# A minibinder against the strand surface of an AsnC-type protein

The binder covers a largely β-strand surface on an HTH asnC-type domain-containing protein from Chloroflexota. One long target strand offers backbone hydrogen bonds along its edge, and beside it lies a patch of aromatic and aliphatic side chains. Every structure and every effect on binding here is an estimate from a structure prediction model, not a measurement.

Target sequence: MDDLDNRILTMLQKDGLSPNAKIANKVGVSEETVRRRVKRMLKDDYLRVVAVPNTEKMGFSSQVLIGLQVIPEKMDVVAERLSNIPEVRWLSVTTGSFDIFAWVILKDSKDLGVFLRQTVFCVEGIQKVETFMNLDLKTRNLDMVM

Starting binder, 65 residues: HRIRYELNLAKAVSYDRDKDDPSIWDPERGWAAVLLAEDLDTGRVAVVSIEHFTEAEFRAYVASL

Computed backbone of the complex, before any changes:
Amino acid sequence: MDDLDNRILTMLQKDGLSPNAKIANKVGVSEETVRRRVKRMLKDDYLRVVAVPNTEKMGFSSQVLIGLQVIPEKMDVVAERLSNIPEVRWLSVTTGSFDIFAWVILKDSKDLGVFLRQTVFCVEGIQKVETFMNLDLKTRNLDMVM
Amino acid sequence: HRIRYELNLAKAVSYDRDKDDPSIWDPERGWAAVLLAEDLDTGRVAVVSIEHFTEAEFRAYVASL
Repeated sequence: MDDLDNRILTMLQKDGLSPNAKIANKVGVSEETVRRRVKRMLKDDYLRVVAVPNTEKMGFSSQVLIGLQVIPEKMDVVAERLSNIPEVRWLSVTTGSFDIFAWVILKDSKDLGVFLRQTVFCVEGIQKVETFMNLDLKTRNLDMVM
Repeated sequence: HRIRYELNLAKAVSYDRDKDDPSIWDPERGWAAVLLAEDLDTGRVAVVSIEHFTEAEFRAYVASL
């Protein structure tokens, strides 16, 4: 990563769809030079360009954390089954008051009842569920060095 | 590992498969703050703590943030 690479990267951080010609004009090099530098940064894992969907415009309106109590003998089966559900964004097996937590995204908050009856409680071994319908999510910046 | 904490301020509702009564549907302490920890190096997320509140307690808690 040299100074030219960093200048190219800065432009791509602002707009990952920036054409090579636009970048080349801005940084004062040929389009071919930009193309080679970007290709190398992608190949060497210095850069990854991804699409981040606007969830609101795609109709996702509700985030829900679901805590589950599960019959111990069914833990692996339930965790596997839940991990394959499209609405489940992530899943965590834990100990304590709940055995499994799942973060779920629903298109409409009124779909939660149907989701629980038709998708969650259809999985054998789930005993209790508590839902935590997200109202607000606040980032806490805590210094931790591990 | 670098850890990012997020606080999920939430409406909490409990369901019990074995109960006919939906009274767990909206418990007296039906408001919650759930502390999440994301390991930024692995992408794993864990629930660190859950606190339940009455509505009045929750309003006071949120105002203190």

The binder's first strand runs antiparallel to the target's Q127–R140 stretch. Its second and third strands lie over the target's L65, W90, F98, F101 and F132. Each variant is built on, and compared with, the best design so far, called the incumbent. Mutations are always in the binder.

## 1. H1G

H1, at the binder's N-terminus, has no steady contact with the target. With glycine there, the modelled interaction is about the same. G1 makes no steady contact either, which probably explains the indifference. The starting design remains the incumbent.

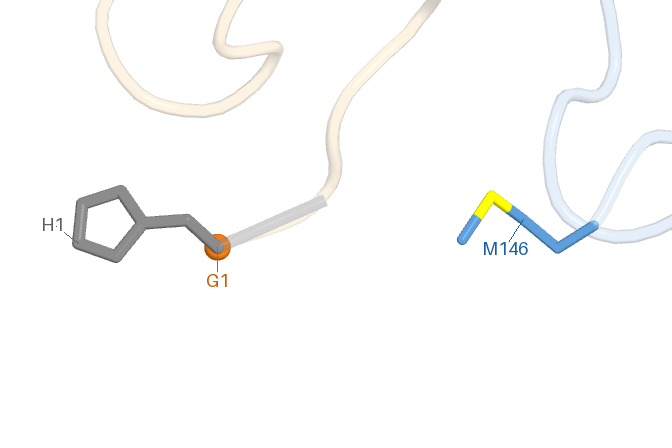
H1G near target M146, with the old side chain in gray, the new one in orange and target residues in blue. Only one of the repeated predictions is pictured each time, with dashes for its possible hydrogen bonds; the text goes by what most predictions agree on, which may be fewer bonds.

## 2. L9Y, A12F, A32E

Binder L9 pairs with the backbone of target L135 and D136 and packs against D136 and K138. A12 and A32 both touch target F132. The modelled interaction becomes far weaker, with no reliable placement of the binder. Larger side chains may crowd F132, but the three effects cannot be separated.

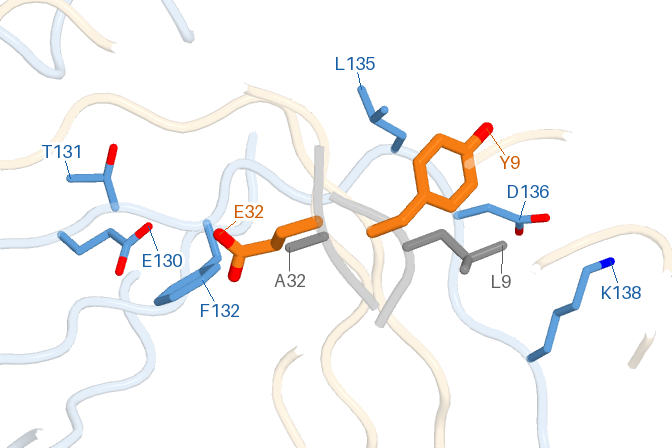
L9Y and A32E, with target F132, L135, D136 and K138.

## 3. N8D

N8, in the first strand, rests on target W103 and hydrogen-bonds to N134. Aspartate makes the modelled interaction stronger, and this variant becomes the incumbent.

D8 keeps both contacts. Elsewhere, binder R17 gains packing on target I126, and V13 loses a backbone hydrogen bond to T131. Aspartate has nearly asparagine's shape but adds a negative charge; the contacts do not show why that helps.

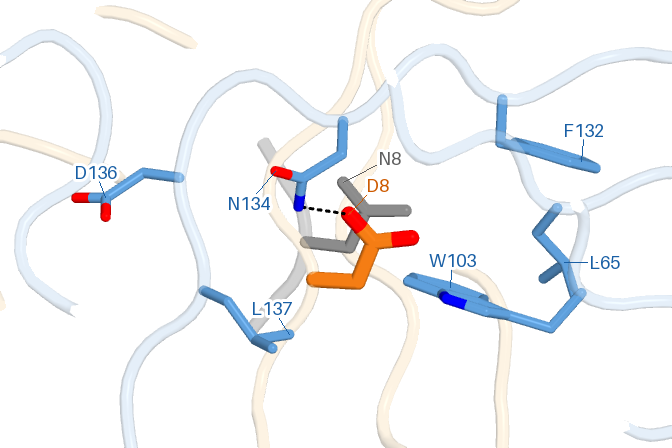
N8D, with target W103, N134 and L137.

## 4. L9Y, A32G, V45L

L9 lies along target L135, D136 and K138, A32 touches F132, and V45, in the third strand, packs on W90. The modelled interaction is much weaker, and the pose is uncertain. L9Y is shared with variant 2, making it a suspect, though glycine could also loosen the second strand.

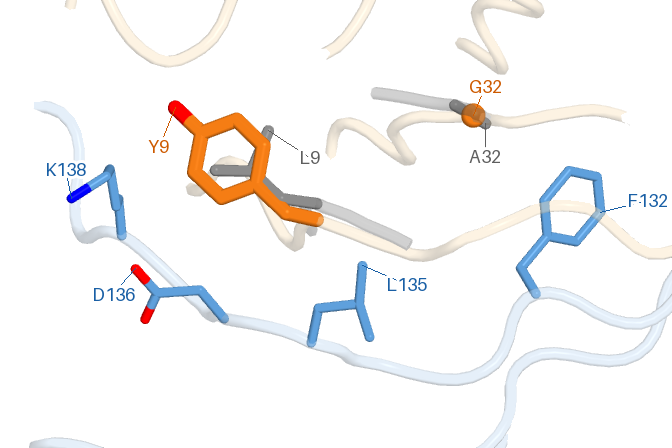
L9Y and A32G, with target F132, L135, D136 and K138.

## 5. Y5D, E6F, A12R

Y5 pairs with the backbone of target R140 and packs on its side chain, E6 touches L137, and A12 touches F132. Together the mutations greatly weaken the modelled interaction.

D5 and F6 keep those partners, and R12 adds a salt bridge to target E130. However, binder H52 loses its hydrogen bond to E130, and I50 leaves target F98. The arginine may displace an existing arrangement, although it is not tested alone.

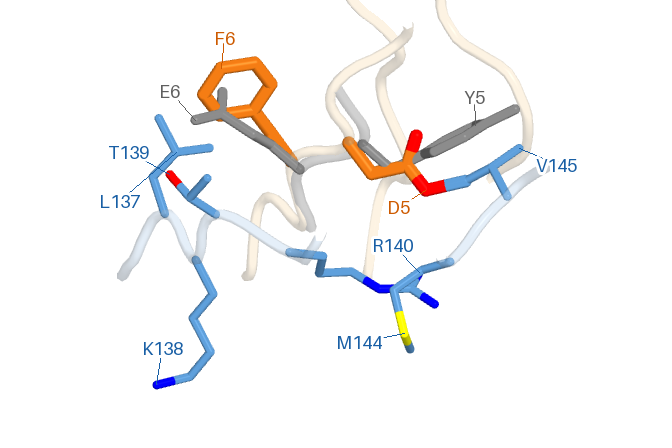
Y5D and E6F, with target L137, T139 and R140.

## 6. H52R

H52, in the third strand, hydrogen-bonds to target E130. The modelled interaction gets weaker with arginine. R52 forms a salt bridge to E130 and packs on F132, so the contacts do not explain the loss. An exposed salt bridge need not repay the cost of ordering a long, flexible side chain.

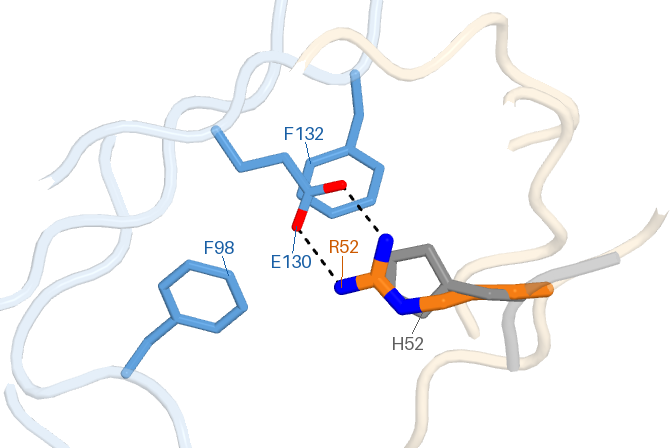
H52R, with target F98, E130 and F132.

## 7. L7Q, R17M, H52N

L7 pairs with the backbone of target K138 and packs on R140. R17 packs on F121 and I126 and hydrogen-bonds to the backbone of F121 and V123, while H52 bonds to E130. The result is a far weaker modelled interaction.

The pose shifts. Q7 keeps its contacts, and M17 packs on target F121, I126, Q127 and V129, but methionine cannot supply arginine's side-chain hydrogen bonds. N52 has no steady partner. These lost polar anchors are a plausible cause.

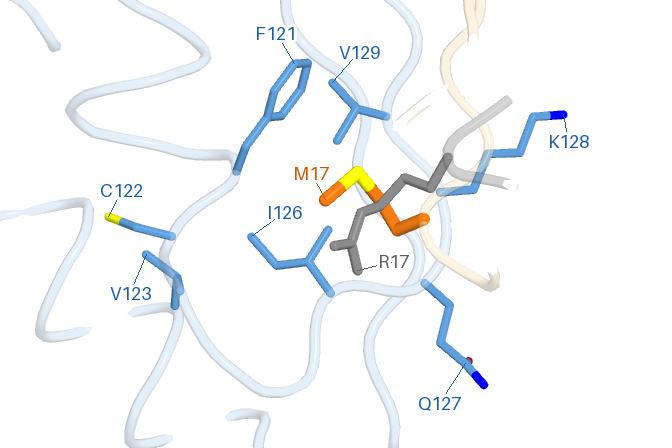
R17M, with target F121, V123, I126, Q127 and V129.

## 8. L7N, V34I, V45I

L7 sits against target K138 and R140, V34 against target L65 and F132, and V45 against W90. The modelled interaction weakens sharply.

Both isoleucines keep the valines' partners. N7 exchanges its K138 pairing for a backbone hydrogen bond to T139, and binder Y5 loses its pairing with R140. This end of the strand seems to slip, perhaps because asparagine suits strands poorly, though the bulkier isoleucines may contribute.

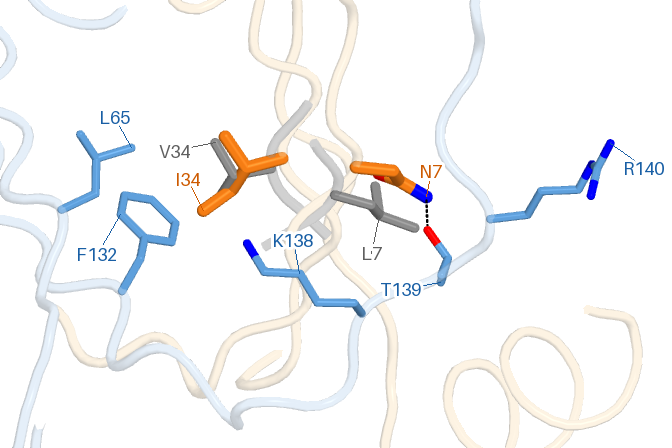
L7N and V34I, with target L65, F132, K138, T139 and R140.

## 9. A32V

A32 points from the second strand toward target F132. Valine alone leaves the modelled interaction far weaker, with no dependable pose. There is probably too little room for a branched side chain. Glutamate and glycine also fared badly here, although alongside other mutations.

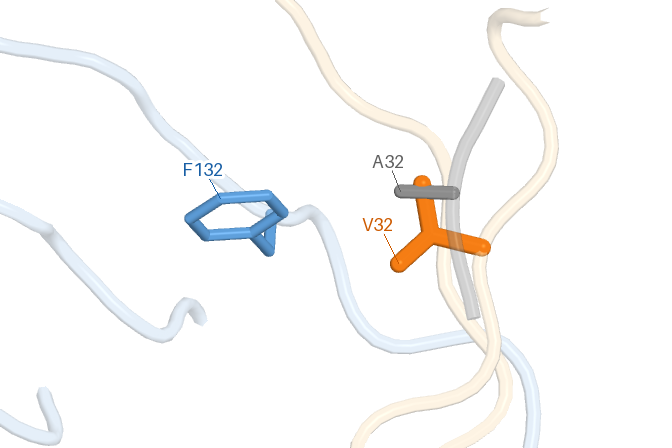
A32V, with target F132.

## 10. V47E

V47, in the third strand, packs on target L65 and F101. Glutamate weakens the modelled interaction severely, and the binder's position becomes uncertain. The likely cost is stripping water from a carboxylate to bury it against nonpolar side chains.

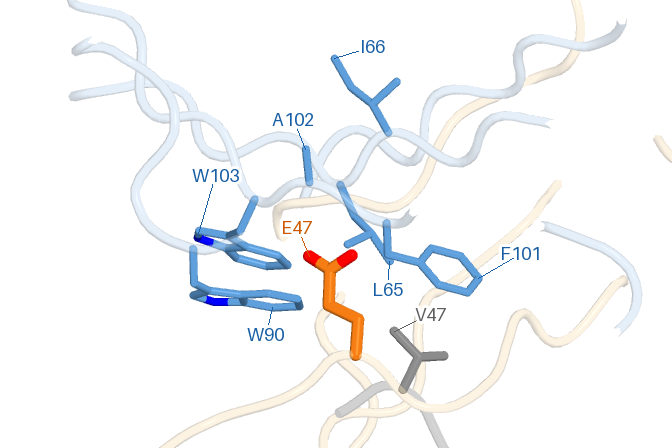
V47E, with target L65, W90, F101 and W103.

## 11. V13T, D26N, V45T

V13 pairs with the backbone of target T131, D26 has no steady target contact, and V45 packs on W90. The modelled interaction gets stronger, and the new incumbent carries these mutations along with N8D.

Both threonines keep the valines' contacts, and N26 stays off the interface. Binder W25 gains packing on target F121, D8 on L137 and S14 on E130, while R17 loses some of its hold on F121 and I126. Threonine preserves valine's strand-friendly branching while adding a hydroxyl, which may suit partly exposed sites. No single mutation can be credited.

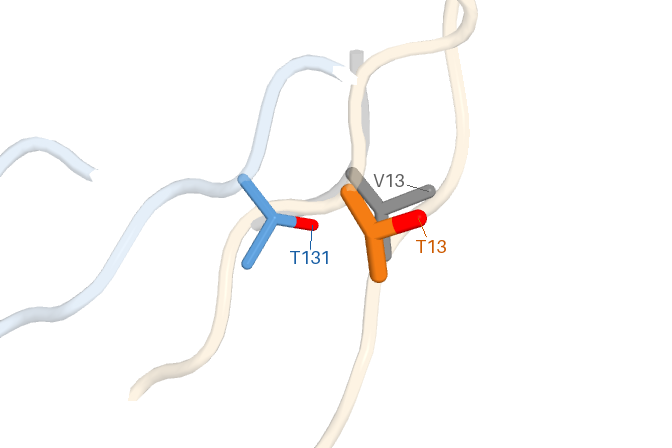
V13T, with target T131.

## 12. A12V

A12 packs on target F132 from the first strand. With valine, the modelled interaction is much weaker.

V12 still touches F132, but the pose moves, and binder Y5 and L7 lose their backbone pairing with target R140 and K138. The extra bulk probably pries the strand out of position, consistent with the poor showing of variants carrying phenylalanine or arginine here.

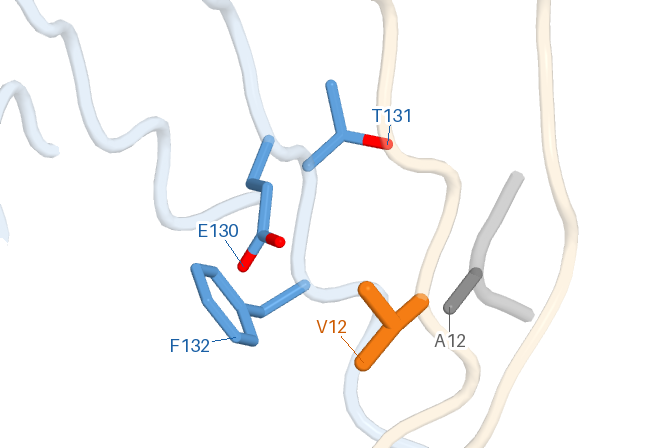
A12V, with target E130, T131 and F132.

## 13. E6Y, A12S, H52R

E6 touches target L137, A12 touches F132, and H52 packs on and hydrogen-bonds to E130. The modelled interaction is essentially unchanged, so the incumbent stays.

Y6 reaches target T139 as well as L137, S12 keeps the F132 contact, and R52 forms a salt bridge with E130. Serine is presumably small enough to fit. H52R was unfavorable alone in variant 6, so its cost may be offset here or may depend on the background.

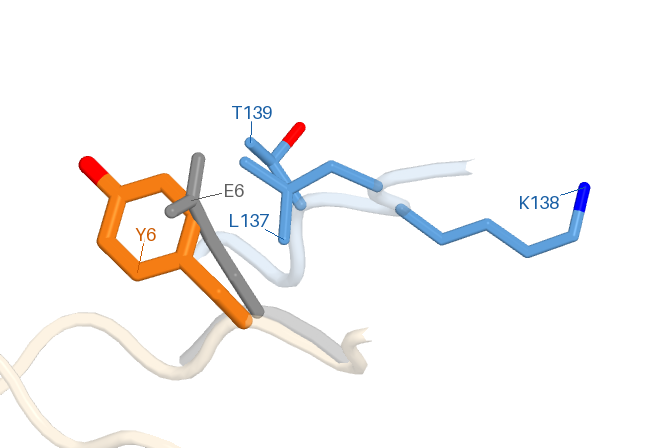
E6Y, with target L137, K138 and T139.

## 14. K11R

K11 pairs with target M133 through its backbone. Arginine leaves the modelled interaction about as strong as before and is not adopted. R11 retains the pairing and adds packing on L135. Keeping both the charge and the backbone bond seems to make this an even exchange.

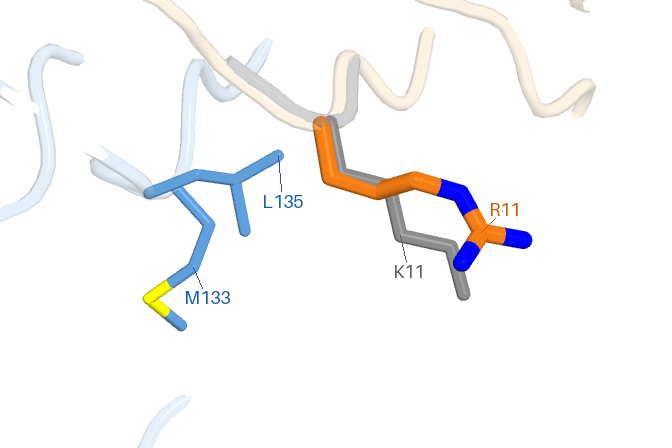
K11R, with target M133 and L135.

## 15. T13Y

T13 pairs with the backbone of target T131. A large weakening of the modelled interaction follows.

Y13 keeps the pairing and packs on target M133, but binder R17 loses its hydrogen bond to I126, W25 leaves F121, and D8 leaves L137. Accommodating a ring where compact valine and threonine fit may disturb contacts on either side.

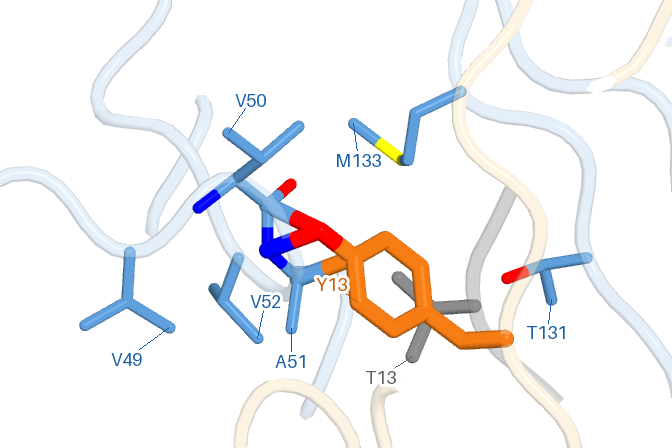
T13Y, with target T131 and M133.

## 16. R4K, D8S, S14G

R4 packs on target T139 and S14 on E130. D8 packs on W103 and L137 and hydrogen-bonds to N134. The modelled interaction comes out weaker.

S8 retains the hydrogen bond but loses the packing, while K4 and G14 only graze the target. Binder W25 also leaves target F121 and I126. Reduced side-chain contact at all three mutated sites could account for the decline.

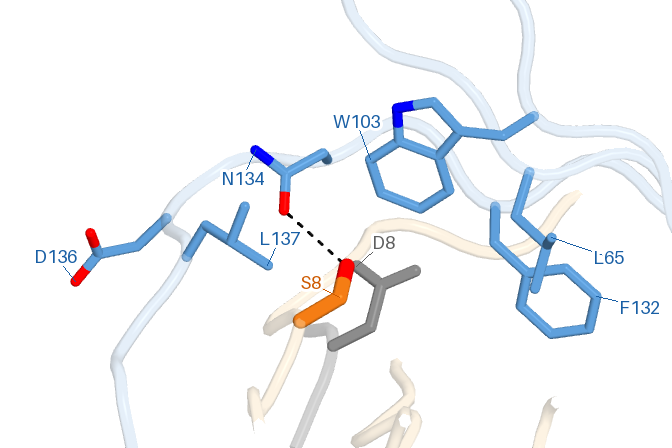
D8S, with target W103, N134 and L137.

## 17. T13H, S14A, H52N

T13 pairs with target T131, while S14 and H52 both contact E130. The modelled interaction is far weaker, and no trustworthy pose emerges. A ring at position 13 echoes variant 15, and H52N echoes variant 7, but neither is isolated here.

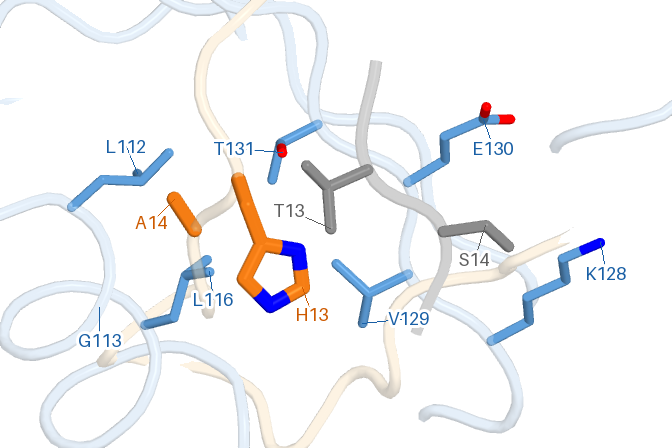
T13H and S14A, with target V129, E130 and T131.

## What this target wants

The best design is variant 11, carrying N8D, V13T, D26N and V45T. Its modelled interaction is far stronger than the starting design's, and its interface is predicted with confidence.

Final binder: HRIRYELDLAKATSYDRDKDDPSIWNPERGWAAVLLAEDLDTGRTAVVSIEHFTEAEFRAYVASL

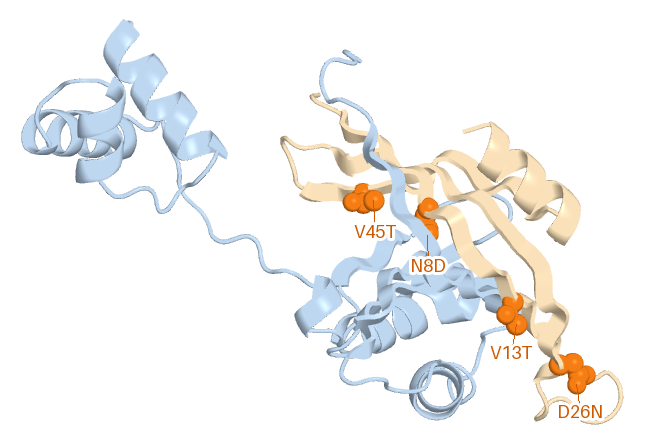
The final complex, with the target in pale blue, the binder in pale orange and the mutated side chains as orange spheres.

The predictions favor an unbroken strand pairing, with binder positions 5, 7, 9, 11, 13 and 15 bonding to the target backbone from R140 to V129. Around target F132 they favor small side chains: alanine at binder position 32, and alanine or possibly serine at 12.

Nonpolar packing completes the modelled interface. Binder V34, V47 and I50 cover the patch formed by target L65, F98, F101 and F132, while Y15 and W25 meet F121 and V129. Among polar residues, the predictions favor aspartate at binder position 8, beside target W103 and N134, and retaining H52 at E130 and R17 at the I126 backbone. Threonine suits 13 and 45, with support only from a combined variant.

The predictions argue against added bulk at 12 or 32, a ring at 13 and a negative charge at 47, and less firmly against tyrosine at 9 or asparagine at 7 or 52. A new contact, even a salt bridge, appears to be worth little if it disturbs the existing fit.